The target was a DUF3892 domain-containing protein from Flavobacterium.

Target sequence: MERYYISQVRKDIHGVVTDVMLHFSNSQTLSIIGIKNTAFVIQLINSGNSVYTMIWGYPTWHSGAEVSVVRSADGRSYLRTNRNQNDRDNLDNLFPLQN

Starting antibody Fv, numbered sequentially along each chain: VH: QVQLQQSDAELVKPGASVKISCKASGYDFEFFSMHWVKQKPEQGLEWIGYIRPYIGYTKYNEKFKGKATLTADKSSSTAYMQLNSLTSEDSAVYFCKMDFAGYWGQGTTLTVSS VL: DIVMTQSQKFMSTSLGNRVSVTCKASQNIGNYLAWFQQKPGQSPKTLIYSASTRKSGVPDRFTGSGSGTDFTLTINNVQSEDLAEYFCQQYYSSPYTFGGGTKLEIK

This is the structural model for those sequences.
């Protein structure tokens, strides 16, 4: 299954995710896409792509929770992980972007 | 605003080749796949294949291997589909489509006639 | 290849009614299904992806439901502009096959 993965996040002063480290998997290999803003990821999901978090669990990376787009009451879209997953899998709990 | 602008209709003779273009705007072209779809009059839709420009990866419906060749030019945000050894069975409208659920181009009509 | 079957080739209805267009996959495809609308003389337009997620700008009278093998596009309060052909497509496994289409007529 072809998927995108988020390994790291950057947040603004209000704690809202603004940027991610994005990867692509074709089931054989994992490629780095790079740092992308939230709007880019929203567009990926809205174009039919699957996006998951990915987390470090020594000694390797593991697939985390599915990321979805949610519309807030004020009409803005934001990213959320499905609840019912390990808290560590949540988008908000990923390691911070290193630049 | 996402837009996909396809090249004009083509009238060609059997045995020729044609290259249909799909120019994309309003999104970061190289990081989304571009799909190609065939529609014959009064028939359904057939998925031809896609290209992922960032990594240069293509995937084809086996039915269209050897018939279609998909390429992309990242600098011009343009995807191409070349159709070879044309026959009347290739007469159809061809669409480009952004990813699995994105926007569609307006279609390019290909007529293969003696 | 995964076969997508739309058993109803033609449907006829009146303004304001509810119609349901069905699509059946020959194997489990999870929720990797999209619905498209094609009006006469136009290119297709994406209505629904992930089986039930409405694309931005699509009226809320269009809803998608189902998972696995059985999928439904429901049009509530049918309007005259809904005269079109409706296609499903699976994007679970290549080749990403389409259903045969359902033509909706408005009396």
């Amino acid at each position: 299954m072809e998927r995108y993965y988020i390994s790291q996040v950057r947040k603004d002063i209000h704690g809202v995710v603004t940027d991610v480290m994005l990867h692509f998997s074709n089931s054989q290999t994992l490629s780095i896409i790079g740092i992308k803003n939230t709007a880019f990821v929203i567009q990926l999901i809205n174009s039919g792509n699957s996006v998951y978090t990915m987390i470090w669990g020594y000694p390797t990376w593991h697939s985390g929770a599915e990321v979805s787009v949610v519309r807030s009451a004020d009409g803005r879209s934001y990213l959320r992980t499905n609840r019912n997953q390990n808290d560590r899998d949540n988008l908000d709990n990923l390691f911070p972007l290193q630049n | 605003q996402v837009q996909l602008q396809q090249s004009d209709a083509e009238l060609v003779k059997p045995g020729a080749s044609v290259k249909i273009s799909c120019k994309a705007s309003g999104y970061d072209f190289e990081f989304f796949s571009m799909h190609w779809v065939k529609q014959k009059p009064e028939q359904g839709l057939e998925w031809i294949g896609y290209i992922r420009p960032y990594i240069g990866y293509t995937k084809y419906n086996e039915k269209f291997k050897g018939k279609a060749t998909l390429t992309a030019d990242k600098s011009s945000s343009t995807a191409y589909m070349q159709l070879n050894s044309l026959t009347s069975e290739d007469s159809a409208v061809y669409f480009c489509k952004m990813d699995f659920a994105g926007y569609w181009g307006q279609g390019t009509t290909l007529t293969v006639s003696s | 290849d995964i076969v997508m079957t739309q058993s109803q080739k033609f449907m006829s209805t009146s303004l304001g009614n509810r119609v349901s267009v069905t699509c059946k996959a020959s194997q489990n495809i999870g929720n990797y299904l999209a619905w498209f609308q094609q009006k006469p003389g136009q290119s297709p337009k994406t209505l629904i992806y992930s089986a039930s997620t409405r694309k931005s700008g699509v009226p809320d009278r269009f809803t998608g439901s189902g998972s696995g093998t059985d999928f439904t596009l429901t049009i509530n309060n049918v309007q005259s502009e809904d005269l079109a052909e409706y296609f499903c497509q699976q994007y679970y496994s290549s080749p990403y096959t389409f259903g045969g289409g359902t033509k909706l007529e408005i009396k």

All structures and binding effects were computed rather than measured, and they may be mistaken.

The first variant combined VH Asp28Gly in CDR-H1 with VH Asp99Tyr in CDR-H3, and predicted binding was greatly reduced. VH Asp28 had formed a salt bridge with target Lys36 and rested against Phe40, while VH Asp99 had touched target Ser47 and hydrogen-bonded to Asn49. The variant could not be placed reliably on the target, so its contacts were unknown. Losing the salt bridge or crowding CDR-H3 with a ring could each have been responsible.

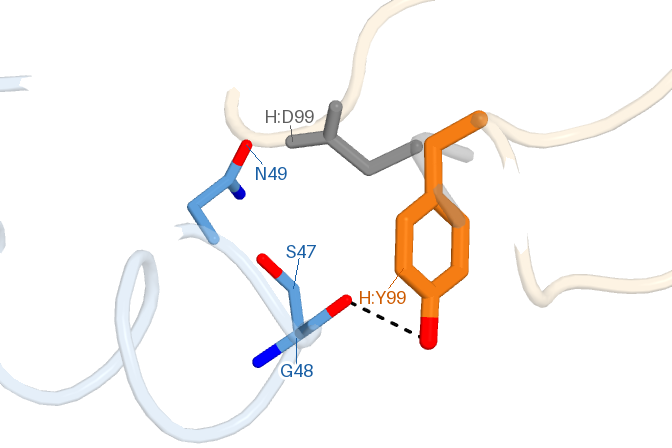
VH Asp99Tyr beside target Ser47, Gly48 and Asn49, with the old side chain gray, the new one orange and target residues blue. The close-ups each come from a single predicted structure, whose polar contacts are dashed; only those that persist from model to model count as bonds in the text.

VH Phe32Tyr, in CDR-H1 of the starting design, had a negative predicted effect. Both rings lay against target Phe40, Gln43 and Leu44, so the contacts did not explain the loss. Possibly the added hydroxyl was costly to bury against this largely nonpolar helical patch.

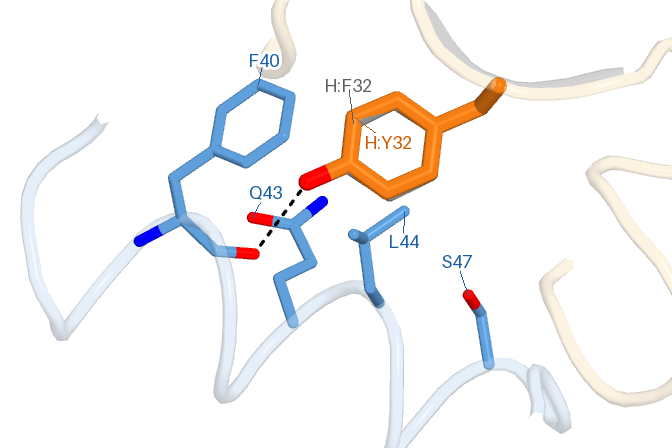
VH Phe32Tyr with target Phe40, Gln43, Leu44 and Ser47.

With VL Tyr92Phe in CDR-L3, predicted binding was essentially unchanged. The tyrosine had leaned on target Met1, whereas phenylalanine only grazed it, suggesting that this contact mattered little. The starting design was retained.

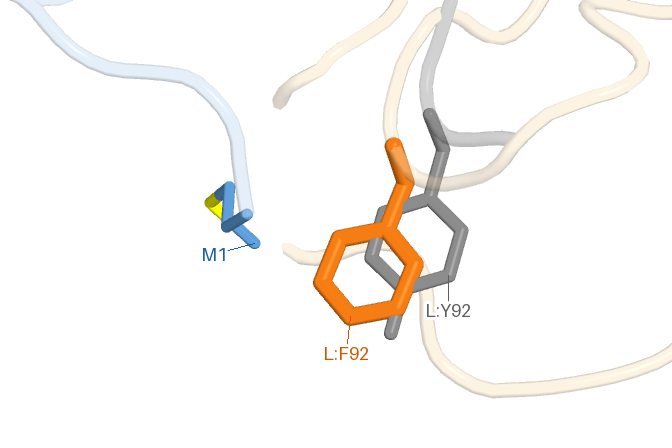
VL Tyr92Phe beside target Met1.

The variant carrying VH Phe31Ile in CDR-H1 and VH Ile55Val in CDR-H2 was predicted to bind more weakly. VH Ile31 kept the backbone hydrogen bond to target Tyr4 and the packing against Ile33 and Phe40, but no longer reached Lys36. The shorter VH Val55 lost target Phe24 and merely brushed Ser31. New packing against target Tyr4, Ser47 and Gly48 apparently did not compensate, though neither replacement could be blamed alone.

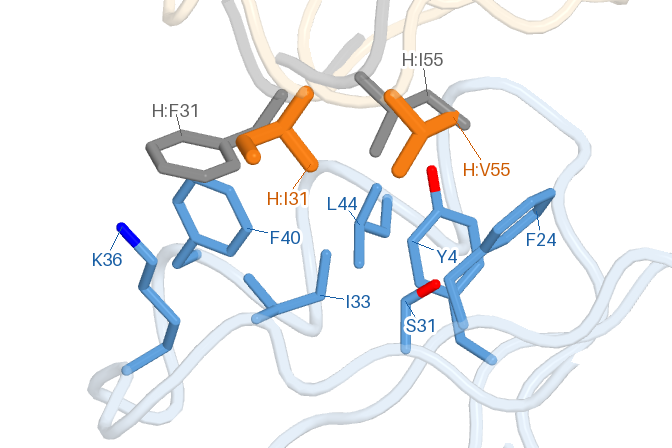
VH Phe31Ile and VH Ile55Val among target residues including Tyr4, Phe24, Ile33, Lys36 and Phe40.

Pairing VH Asp99Gly with VL Lys55His in CDR-L2 had a strongly negative predicted effect. It removed the VH carboxylate that had bonded to target Asn49 and the VL amine that had bonded to the backbone of target Asn46. No dependable model of the complex emerged. Glycine may also have made CDR-H3 too flexible to hold its shape.

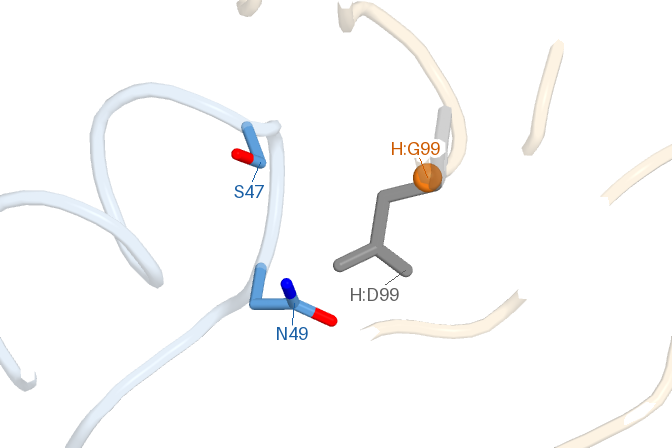
VH Asp99Gly, overlaid on the earlier design's pose, near target Ser47 and Asn49.

VH Ala101Gly in CDR-H3 and VL Tyr32Asp in CDR-L1 together reduced predicted binding. VH Gly101 preserved the backbone hydrogen bond with target Ser47 but, lacking a methyl group, lost the packing there. VL Tyr32 had contacted target Met1 and hydrogen-bonded to Ser50, and aspartate scarcely reached either. Either loss could have mattered, and the starting sequence remained the best design so far.

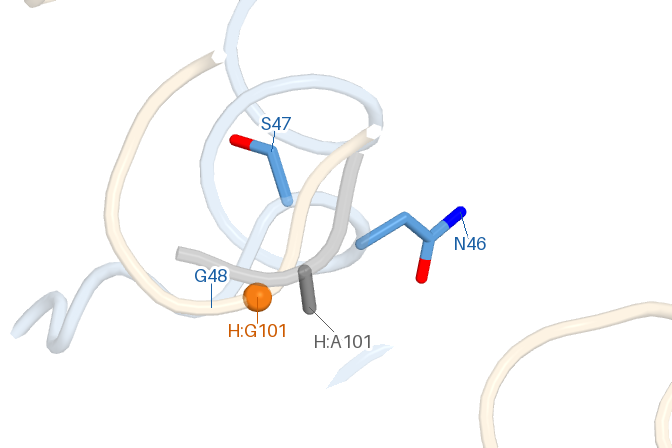
VH Ala101Gly alongside target Asn46, Ser47 and Gly48.

VH Asp28Glu and VH Phe31Tyr together improved predicted binding. The contacts gave no clear reason: VH Glu28 still paired with target Lys36 and touched Phe40, and VH Tyr31 kept the backbone bond to target Tyr4 and the packing against Ile33, Lys36 and Phe40. The longer acid may have met the lysine more comfortably, or the hydroxyl may have suited a partly exposed site. Both replacements were carried forward.

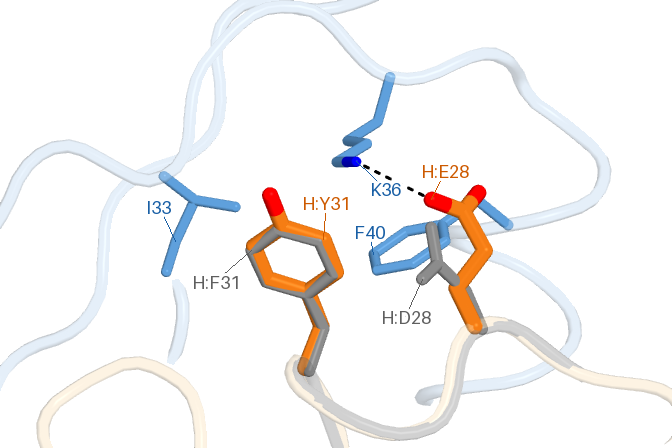
VH Phe31Tyr and VH Asp28Glu with target Ile33, Lys36 and Phe40.

On that background, VH Tyr54Phe in CDR-H2 had a positive predicted effect. The ring gave up a hydrogen bond to the backbone of target Ile32, stayed against Ile33 and added contact with Ser31. Elsewhere, VH Asp99 gained a hydrogen bond to target Ser47, while VH Lys59 lost its salt bridge with target Glu2. A hydroxyl must shed water to bond at an interface, and this one perhaps did not repay that cost. The variant became the best design so far.

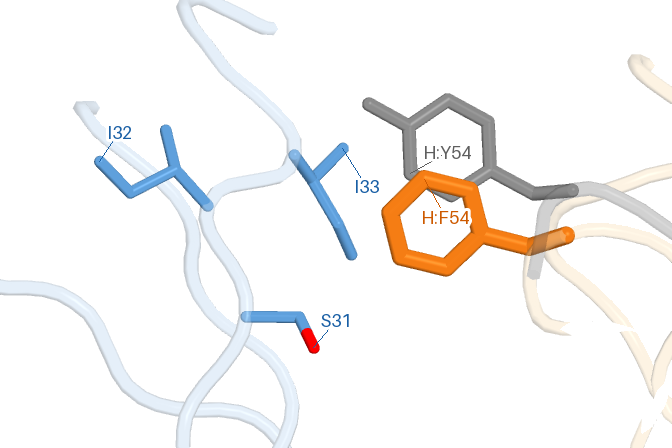
VH Tyr54Phe next to target Ser31, Ile32 and Ile33.

The VH Phe54Ala variant was predicted to bind more weakly. Alanine made no lasting contact where the ring had met target Ser31 and Ile33, and the bond from VH Asp99 to target Ser47 disappeared. Neighboring CDR-H2 residues gained contacts, but these seemingly could not replace the ring's broad nonpolar surface. VH Phe54 stayed.

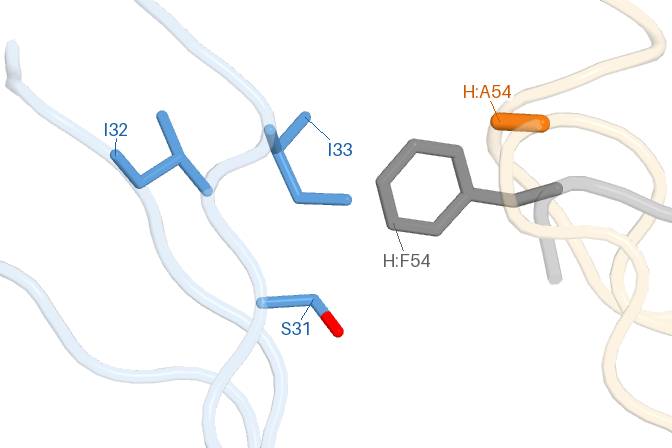
VH Phe54Ala next to target Ser31, Ile32 and Ile33.

A variant with VH Tyr50Asn in CDR-H2 and VL Tyr49Arg in the framework was predicted to bind more tightly. VH Asn50 lost the tyrosine's hydrogen bond to target Glu2, but nearby VH Arg52 gained packing against target Tyr4 and a bond to Asn49, perhaps because it had more room. VL Arg49 kept the tyrosine's contacts with target Ile45 and Asn46, though not Gly48, and added a hydrogen bond to the Ile45 backbone. Meanwhile, VL Tyr32 lost target Met1, and VL Lys55 lost its bond to target Asn46. The two effects could not be separated, and both replacements entered the best design so far.

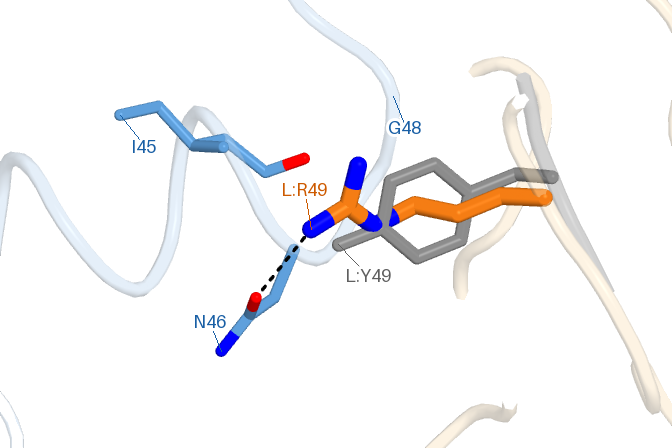
VL Tyr49Arg with target Ile45, Asn46 and Gly48.

Combining VH Ile55Leu with the reversion VL Arg49Tyr left predicted binding about the same. VH Leu55 lost target Phe24, and VL Tyr49 held target Asn46 but not Ile45. VH Tyr57 may have compensated by settling against target Phe24 and bonding to Thr29. Arginine thus appeared not to be essential at VL position 49, but neither replacement was adopted.

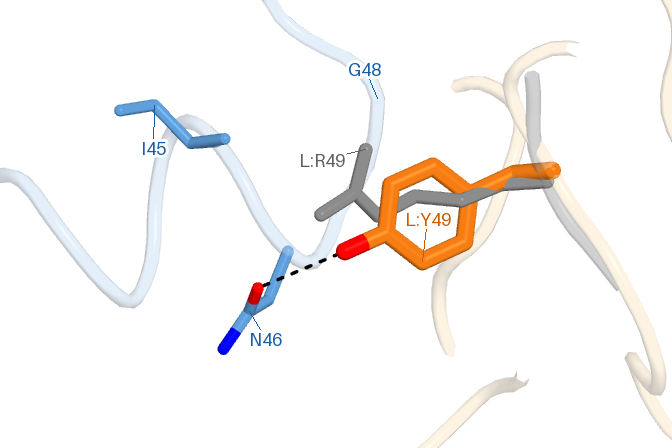
VL Arg49Tyr with target Ile45, Asn46 and Gly48.

For VH Phe32Ile with VH Ile55Glu, the predicted effect was strongly negative. VH Ile32 reached target Gln43 and Leu44 but not Phe40, and VH Glu55 only skimmed target Phe24. Despite some gains elsewhere, VH Arg52 lost its links to target Glu2 and Asn49, and VH Phe54 lost target Ile33. Removing a ring and setting a charge beside a nonpolar surface may both have disturbed the fit.

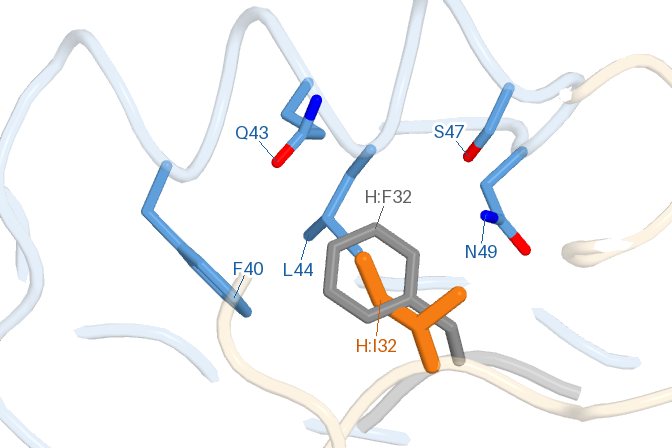
VH Phe32Ile among target Phe40, Gln43, Leu44, Ser47 and Asn49.

When VH Tyr31Phe accompanied VH Phe32Tyr, predicted binding was sharply reduced. Both positions kept their contacts, and VH Tyr32 even added target Ser47, so no lost contact accounted for the result. It agreed with the earlier penalty for a hydroxyl at VH position 32, and removing one from position 31 may have added to it.

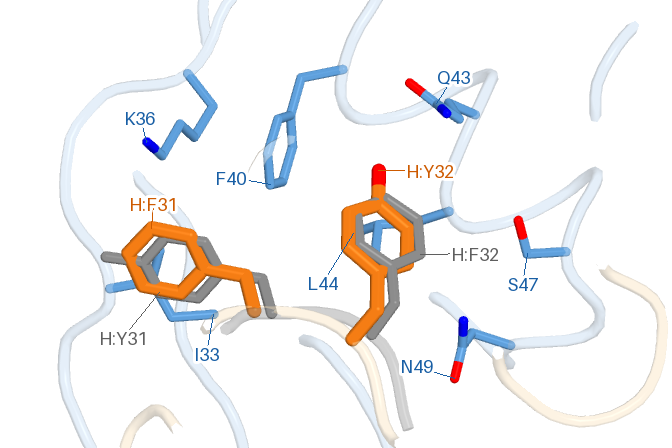
VH Tyr31Phe and VH Phe32Tyr with target residues including Ile33, Lys36, Phe40, Leu44 and Ser47.

The variant with VH Tyr31Thr and VH Asp99Leu was predicted to bind much more weakly. Its position on the target was uncertain. Threonine was probably too small to span target Ile33, Lys36 and Phe40, and a leucine side chain could not hydrogen-bond to target Ser47 or Asn49. Every variant lacking VH Asp99 had fared this way, although each also carried another replacement.

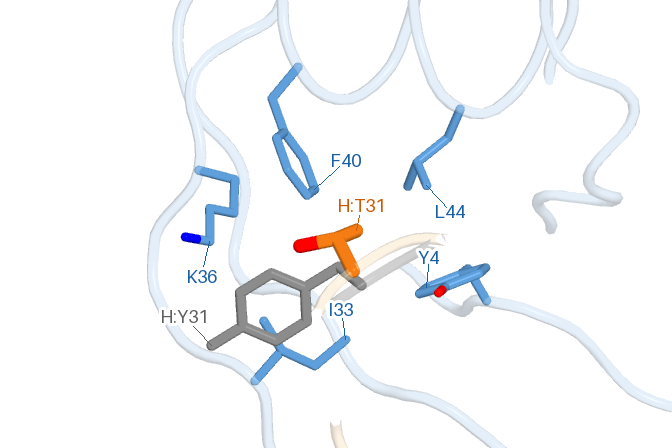
VH Tyr31Thr, overlaid on the earlier design's pose, near target Tyr4, Ile33, Lys36, Phe40 and Leu44.

VL Arg49Thr alone reduced predicted binding. Arginine had both packed against and bonded to target Ile45 and Asn46, whereas threonine hardly reached Asn46. VH Asp99 also lost its bond to target Ser47, and VH Ala101 its packing there. Since tyrosine had been tolerated, reach seemed more important here than charge.

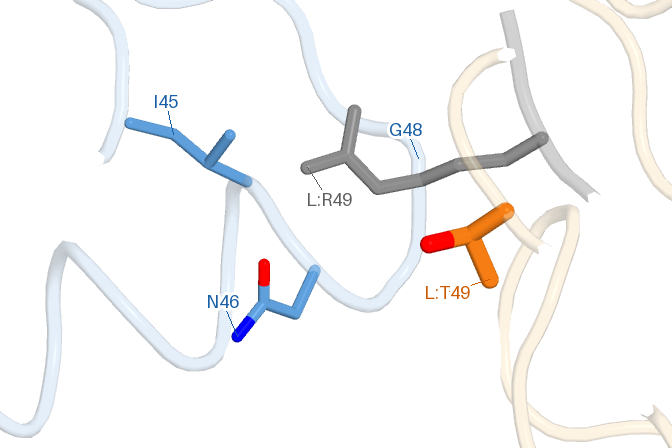
VL Arg49Thr beside target Ile45, Asn46 and Gly48.

Introducing VH Phe32Asn together with VL Arg49Thr into the best design so far had a large negative predicted effect. VH Asn32 made only glancing contacts where the ring had sat against target Phe40, Gln43 and Leu44, and VL Thr49 again just brushed target Asn46. The loss exceeded that from VL Arg49Thr alone, suggesting that a small polar side chain suited the helical patch poorly.

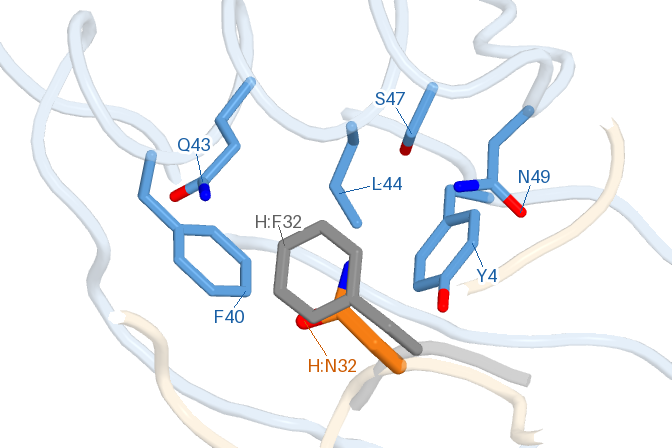
VH Phe32Asn among target Tyr4, Phe40, Gln43, Leu44, Ser47 and Asn49.

The best design overall carried VH Asp28Glu, Phe31Tyr, Tyr50Asn and Tyr54Phe, plus VL Tyr49Arg. It was predicted to bind far more tightly than the starting antibody, through a confidently modelled interface.

Final sequence: VH: QVQLQQSDAELVKPGASVKISCKASGYEFEYFSMHWVKQKPEQGLEWIGNIRPFIGYTKYNEKFKGKATLTADKSSSTAYMQLNSLTSEDSAVYFCKMDFAGYWGQGTTLTVSS VL: DIVMTQSQKFMSTSLGNRVSVTCKASQNIGNYLAWFQQKPGQSPKTLIRSASTRKSGVPDRFTGSGSGTDFTLTINNVQSEDLAEYFCQQYYSSPYTFGGGTKLEIK

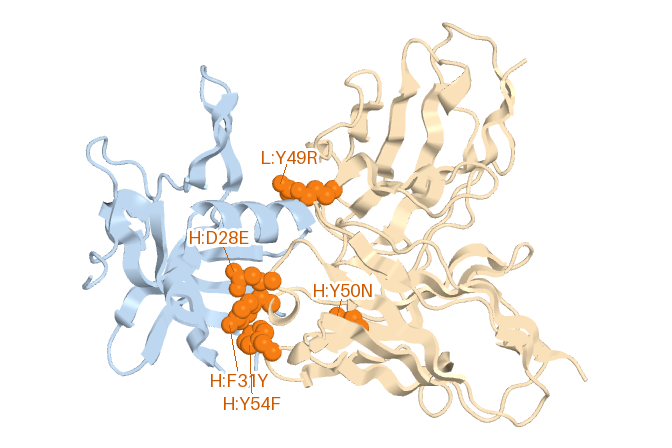
The whole final complex, with the target pale blue, the binder pale orange and side chains that differ from the start as orange spheres.

Against this target, the predictions favored aromatic rings over its nonpolar surface: VH Phe32 on target Phe40 and Leu44, VH Tyr31 across target Ile33, Lys36 and Phe40, and VH Phe54 on target Phe24 and Ile33, with isoleucine or leucine beside it at VH position 55. Around these, the preferred design placed an acid at VH position 28 for target Lys36, VH Arg52 for target Glu2, Tyr4 and Asn49, and VH Asp99 for target Ser47 and Asn49, while the CDR-H3 backbone also held Ser47. VL position 49 did best with a long hydrogen-bonding side chain that reached target Asn46, whereas VH position 50 needed no direct contact. The predictions argued against a hydroxyl at VH position 32 or 54, against shrinking those rings or VL residue 49, and, from paired replacements only, against giving up VH Asp99 or putting an acid at VH position 55.